User: What is the target, and what is its binding site like?

Reply: It is a NUDIX hydrolase from Streptomyces. The site spans strands, surrounding loops and a little helix, mixing nonpolar and charged residues. All structures and effects described here are predicted, and none rests on a binding measurement.

User: The target sequence is: MPRAQWVRTQPQTLLASCVLVLDRQDRVLLLRYGPGNPSSGSWWLPGGMLDHGEDPWAAARREMLEETGIEIGPEPVLLGIGHRGDVLGTGPVLDCLFHAGTLTEGVRVRLSEEHDRHGLFSLDELDGLRLTARRATLTALHAAARERSVVYLREGLPL

The starting design, a 91-residue minibinder, is: SSAELAAELERQAEIFLERVERARDDPGRLRRLGKKVFFAADRILSDNFDDPERSEAKARQARLRMADVGAAVISLGRALSGPEFRRYLQQ

Folding the sequences together gives this model.
Amino acid sequence: MPRAQWVRTQPQTLLASCVLVLDRQDRVLLLRYGPGNPSSGSWWLPGGMLDHGEDPWAAARREMLEETGIEIGPEPVLLGIGHRGDVLGTGPVLDCLFHAGTLTEGVRVRLSEEHDRHGLFSLDELDGLRLTARRATLTALHAAARERSVVYLREGLPL
Amino acid sequence: SSAELAAELERQAEIFLERVERARDDPGRLRRLGKKVFFAADRILSDNFDDPERSEAKARQARLRMADVGAAVISLGRALSGPEFRRYLQQ
């Protein structure tokens, strides 16, 4: 069997990247999904699925630019890896979760058509939001950013 | 309620399909639309897994949401499986 053919017989996992951005008060940047999305009205981190040929950091930078107009980097800071075992019956997804630093003063968010609102929220303020996924994921990533550590998440929960 | 959630997801699916139709000649935009919906829907299902009692209530809610998200994904699949979209995916 040729090597390329053999590789296609191996386990396959989709890749996604998300970005944690904080302000000087350690509030988290979240975006609210707009109309035409099954998660419309809920808030989550900037992010999305990898394109062909990207590494996870390249995808994080692209999604951040597309969704907020903000250019981040150049150096990646990994906050975590998350594994979700089965997504809509299509198999697993591996999440790569990065810290993109602190928003500087005067930086403005310019949303794409996917989102209709953005905001900076403390962890205490998350209870007032409809979140797209687990609050525990945001709490764990926030702690990892402050501690300069890396978290492993299983089904959105820190191990 | 479940009926209200289903009606809302139907409205969102209709809006989504209009966006897909407007983007039918733009394979980059179609690809992004499909990936964003998958990314967002994927998060809903992740809520179910760490507390048996809460997990059972959340699992029931997630099954209802899965039925409604599944209908939206099926509608998306019809739009994205069209000859135009499939040809653009292969470029």

Each trial makes substitutions in the running best binder and is compared with it. What does Ser46→Thr/Ile74→Val do?

Reply: Predicted binding is essentially unchanged, so the start remains the running best. These are conservative changes in binder helices 2 and 3, and neither design can be placed reliably on the target.

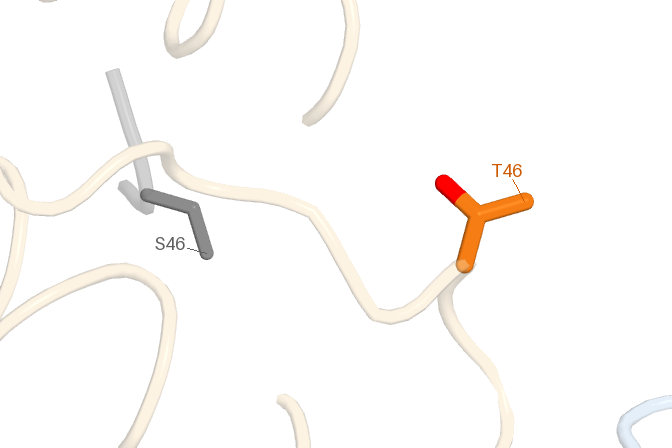
Ser46→Thr, with the old binder laid onto the new pose, the old side chain gray and the new orange; target residues would be blue, but none is near enough. Throughout, dashed lines are the polar contacts of just the one model drawn; only those that persist from model to model count as bonds in the text.

User: What about Leu9→Lys/Arg19→Val?

Reply: The predicted effect is negative, and the pair is dropped. Helix 1 gains a charge at one position and loses one at another, but with the placement still uncertain, contacts cannot explain the result.

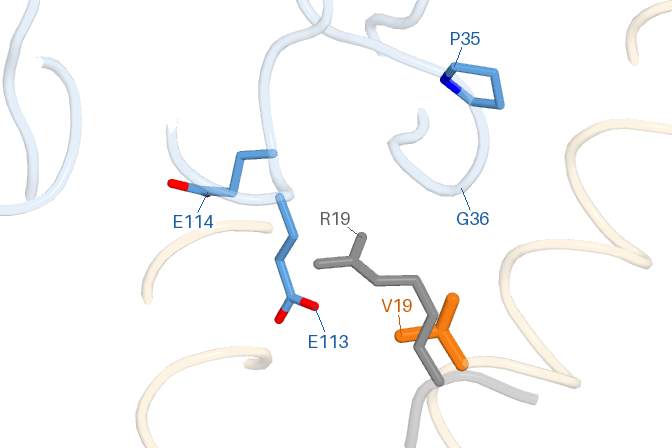
Arg19→Val, with target Pro35, Gly36, Glu113 and Glu114.

User: And Gln12→Asn/Ser46→Asp?

Reply: The pair is predicted to be tolerated, without a gain, and is not kept. A defined pose does appear, with binder Asn12 hydrogen-bonding to the backbone of target Gly36 and Asn37. Binder Asp46 forms a salt bridge with target Arg84 but also lies near Glu155, whose like charge may offset the attraction.

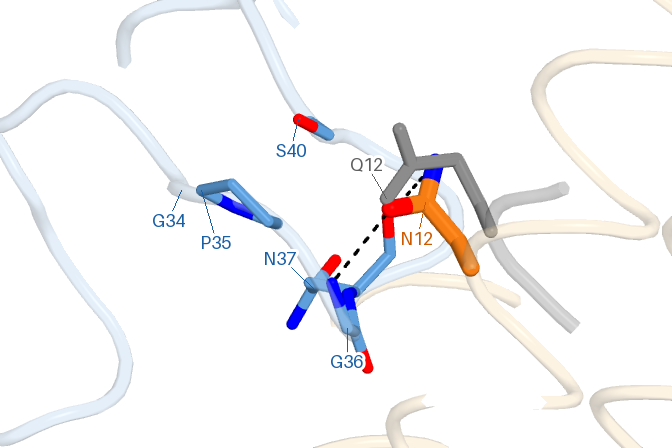
Gln12→Asn, with target Pro35, Gly36, Asn37 and Ser40.

User: How does Asp42→Glu/Arg43→Phe fare?

Reply: It is predicted to bind better and becomes the running best. Helix 2 now has a defined place. Its Glu42 forms a salt bridge and a backbone hydrogen bond with target Arg84 and touches Val87, while its Phe43 nestles among target Trp44, Arg84, Thr132 and Ala133. A ring plausibly suits that pocket better than an arginine facing another arginine, though the trial does not separate the substitutions.

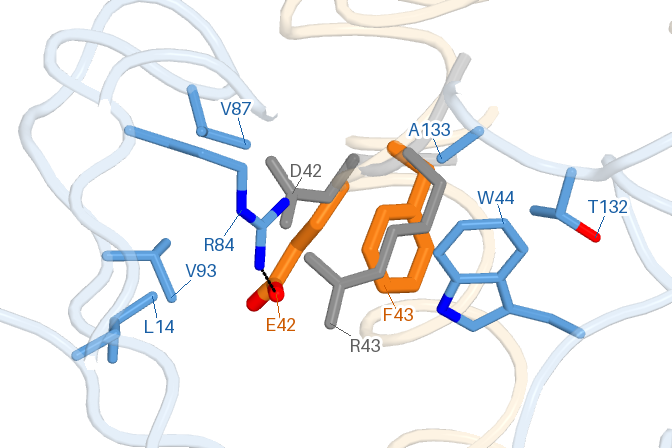
Asp42→Glu/Arg43→Phe, with target Trp44, Arg84, Val87, Thr132 and Ala133.

User: What comes of Val37→Leu/Glu42→Gln?

Reply: Predicted binding is about the same, and the running best stands. Binder Leu37 touches target Pro38, as valine did. Binder Gln42 gives up the bonds to target Arg84 but rests against it, Val87 and Leu88, suggesting that this salt bridge is dispensable.

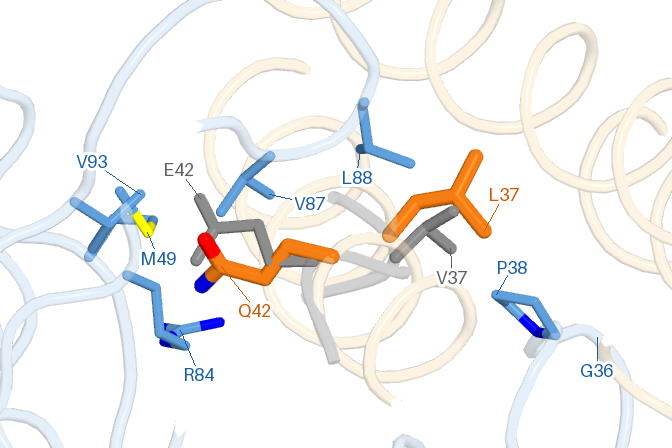
Val37→Leu/Glu42→Gln, with target Pro38, Arg84, Val87 and Leu88.

User: And Asn48→Tyr alone?

Reply: It is predicted to be harmful and is discarded. In the loop after helix 2, binder Asn48 shares a backbone-to-backbone hydrogen bond with target Arg134. With tyrosine the pose becomes uncertain, perhaps because the loop accommodates a bulky ring poorly.

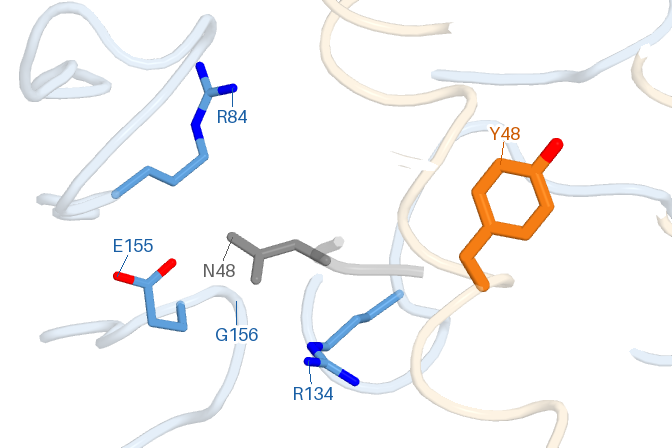
Asn48→Tyr laid onto the earlier pose, with target Arg84, Arg134 and Glu155.

User: What does Gln12→Asp/Glu42→Arg/Arg86→Phe do?

Reply: Predicted binding is greatly improved, and all three are carried forward. The pose shifts, and binder Arg42 pairs with target Asp95, where glutamate paired with Arg84. Binder Asp12 keeps the hydrogen bond to target Gly36 and adds one to Ser40. Target Glu113 now meets binder Arg19 and Arg22 instead of Arg29. Phe86, in binder helix 4, has no consistent contact at this stage, like the arginine it replaces. The new polar pairings may contribute, but no substitution can take sole credit.

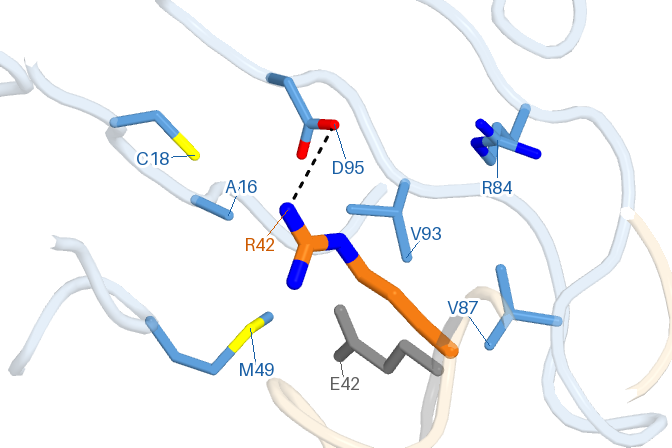
Glu42→Arg, with target Arg84, Val87, Val93 and Asp95.

User: How about Leu45→Asp/Ser46→Ala/Phe49→Asp?

Reply: This is predicted to be very damaging and is not kept. Around the end of helix 2, the binder loses Leu45's contact with target Leu88, Ser46's hydrogen bonds to target Arg84 and Arg134, and most of Phe49's packing against that same Arg134. Small or acidic replacements probably cover this surface less well, although their individual costs are unknown.

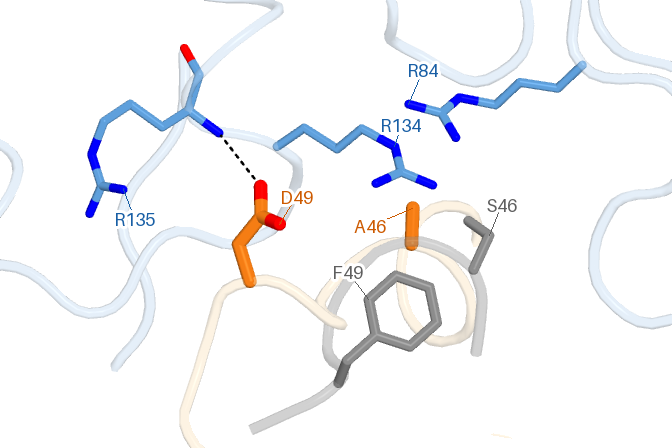
Ser46→Ala/Phe49→Asp, with target Arg84, Arg134 and Arg135.

User: And Ile15→Phe/Arg42→Leu/Phe43→Gln?

Reply: The variant is predicted to bind far worse, so the running best stays. Beforehand, binder Ile15 lies against target Pro35 and Gly36, binder Arg42 pairs with target Asp95, and binder Phe43 sits beside target Trp44. Afterward, no reliable pose remains. Losing the charge and the ring together is a plausible cause, and extra bulk at position 15 may add to it.

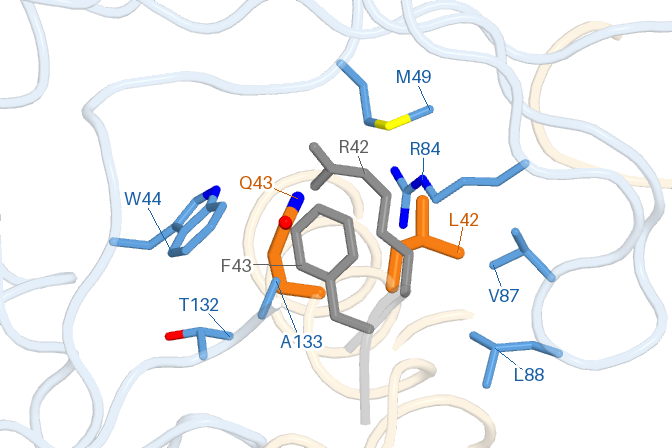
Arg42→Leu/Phe43→Gln, with target Trp44, Arg84, Val87 and Thr132.

User: What happens with Arg29→Glu?

Reply: The predicted effect is positive, and Glu29 joins the running best. Neither side chain at this helix 2 position steadily touches the target. Elsewhere, binder Phe38 gains contact with target Leu88 while some other contacts disappear. The charge reversal may act indirectly, but the contacts do not explain the gain.

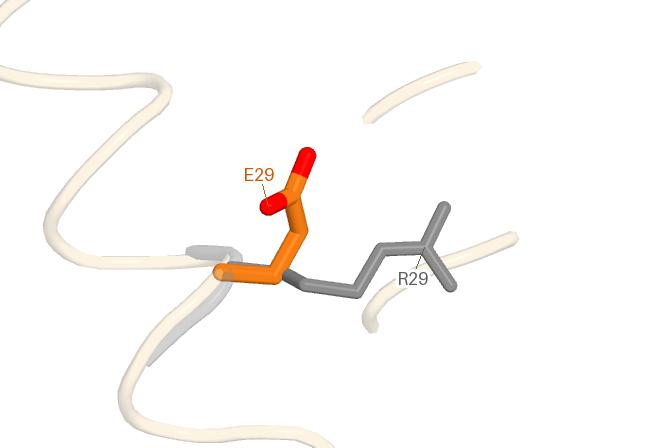
Arg29→Glu, with no target residue near enough to draw.

User: What about Ile44→Phe/Leu76→Asp?

Reply: The pair is predicted to be advantageous, and both are kept. In helix 2, Phe44 rests against target Pro38, which isoleucine only grazed. Binder Ala40 and Ala41 gain contact with target Pro38 and Leu88, respectively, although helix 1 loses its salt bridges to target Glu113. Closer seating of helix 2 may help, but so might the change at binder loop position 76, which has no lasting target contact before or after.

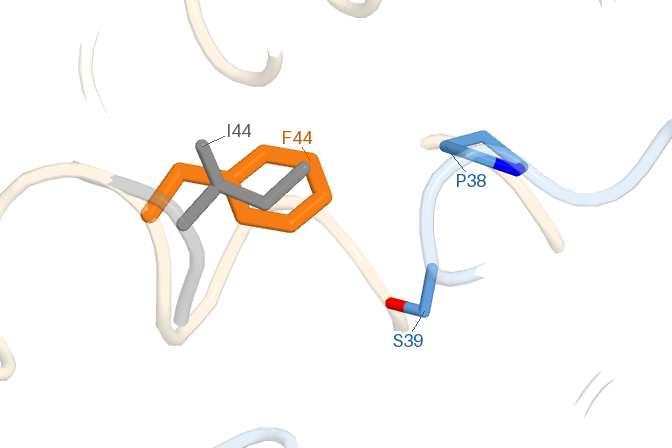
Ile44→Phe, with target Pro38 and Ser39.

User: How does Asp50→Tyr/Lys58→Ile fare?

Reply: Predicted binding is sharply reduced, and the pair is dropped. Binder Tyr50 reaches from its loop to target Leu131, a contact aspartate lacked. However, Lys58 in helix 3 hydrogen-bonds to target Pro38 and Ser40, whereas isoleucine only leans on Pro38. Binder Asp12 and Phe44 also lose contacts with this target loop, so a looser hold there probably outweighs the addition.

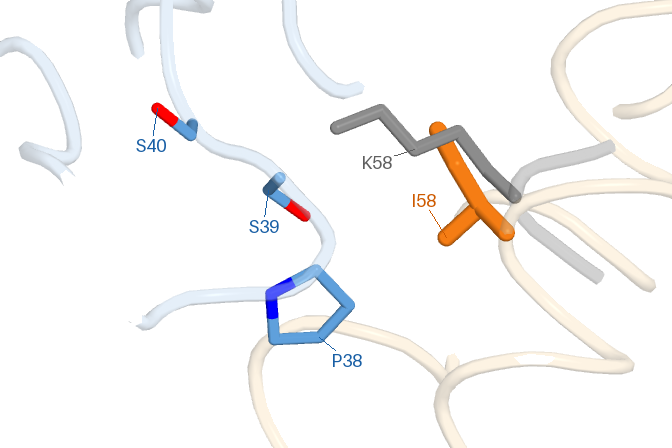
Lys58→Ile, with target Pro38, Ser39 and Ser40.

User: And Arg42→Met/Phe86→Arg?

Reply: This is predicted to be harmful, and neither is kept. Binder Met42 still lies against target Val93 and Asp95 but cannot form the salt bridge. In the running best, binder Phe86 now covers target Gln12 to Leu14 and Thr90 to Pro92, whereas arginine reaches only Gln12 and Leu14. Either loss could explain the decline.

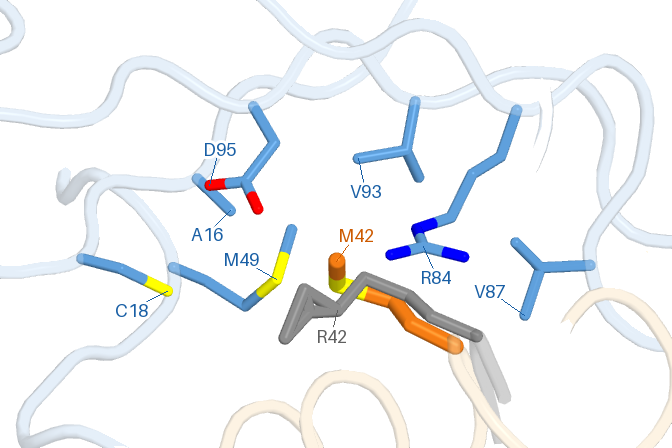
Arg42→Met, with target Ala16, Arg84, Val93 and Asp95.

User: What does Phe44→Ile/Ser46→Asp do?

Reply: It is predicted to be harmless but no improvement, leaving the running best in place. Binder Ile44 only brushes target Pro38. Binder Asp46 replaces serine's hydrogen bonds with salt bridges to target Arg84 and Arg134, while binder Asp47 loses its own bridge to Arg84. The neighboring acids may compete, or gains and losses may cancel.

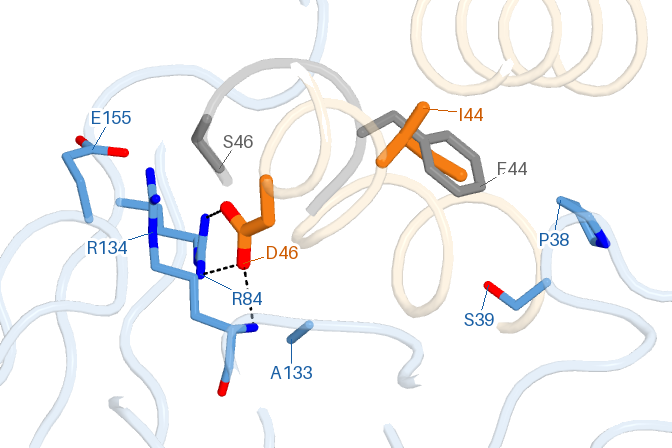
Phe44→Ile/Ser46→Asp, with the old binder laid onto the new pose, and target Pro38, Arg84 and Arg134.

User: What about Asn48→Ala/Phe86→Glu?

Reply: The predicted effect is strongly negative, so the pair is discarded. Binder Asn48 has no steady contact by now, and alanine merely skims target Thr132. Binder Glu86 loses the whole patch that phenylalanine covered around target Leu14 and Pro92. That seems the likelier cause, since a charged group is a poor substitute for a packed ring, but it is not isolated.

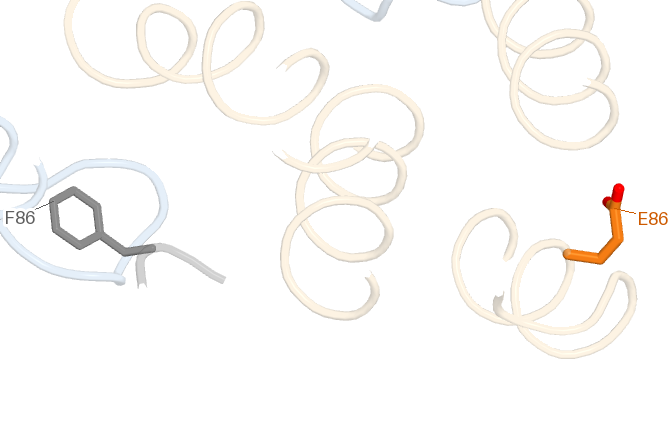
Phe86→Glu, with the old binder laid onto the new pose and no target residue near enough to draw.

User: And Phe39→Val/Asp47→Lys/Phe86→Ser?

Reply: It is predicted to bind much worse and is not adopted. No dependable pose remains. In the running best, Phe39 of helix 2 sits on target strand residues Ala16, Cys18, Gly47, Gly48 and Met49, and binder Asp47 pairs with target Arg84 and Arg134. Removing both rings probably leaves gaps, while lysine would face like charges.

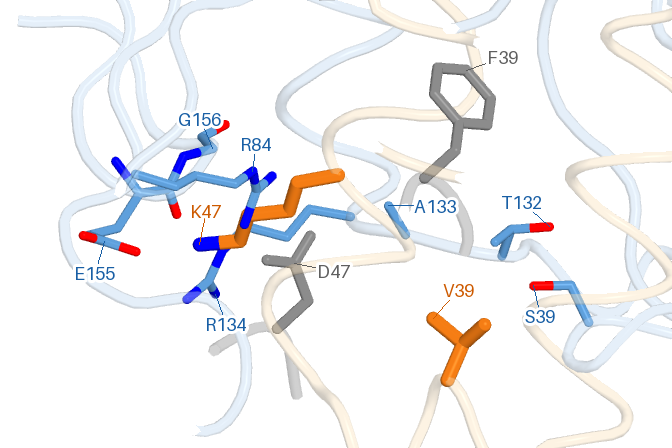
Phe39→Val/Asp47→Lys laid onto the earlier pose, with target Arg84, Ala133 and Arg134.

User: Which design is best overall?

Reply: The one carrying Gln12→Asp/Arg29→Glu/Asp42→Arg/Arg43→Phe/Ile44→Phe/Leu76→Asp/Arg86→Phe. It is predicted to bind far better than the start, with a confidently modelled interface.

Its sequence is: SSAELAAELERDAEIFLERVERARDDPGELRRLGKKVFFAARFFLSDNFDDPERSEAKARQARLRMADVGAAVISDGRALSGPEFFRYLQQ

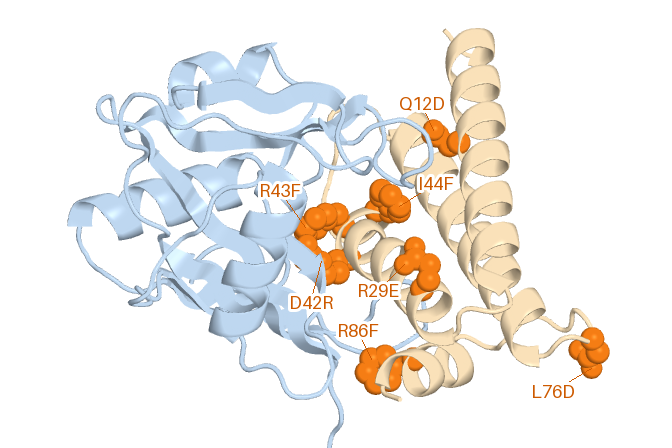
The whole complex, with the target pale blue, the binder pale orange and side chains that differ from the start as orange spheres.

User: What does this target want from a binder?

Reply: The predictions favor an interface built on helix 2, with aromatic side chains against nonpolar surfaces: binder Phe38 and Phe39 around target Met49, and binder Phe43 beside target Trp44. Binder Leu45 covers target Leu88, and binder Phe86 extends the packing from helix 4. Binder Phe44 meets target Pro38, though isoleucine is tolerated there alongside Asp46.

They also favor matched polar groups: arginine at binder position 42 for target Asp95, serine or possibly aspartate at 46 and an acid at 47 for target Arg84 and Arg134, and hydrogen-bonding side chains at 12 and 58 for the target loop from Gly36 to Ser40. Glutamate is preferred to arginine at 29, for unclear reasons.

The predictions argue against small or polar replacements at binder positions 39, 43 and 86, acids at 45 and 49, a positive charge at 47, tyrosine at 48, and nonpolar residues at 42 and 58. Most of these preferences are inferred from substitutions made together, so each is less certain than the overall pattern.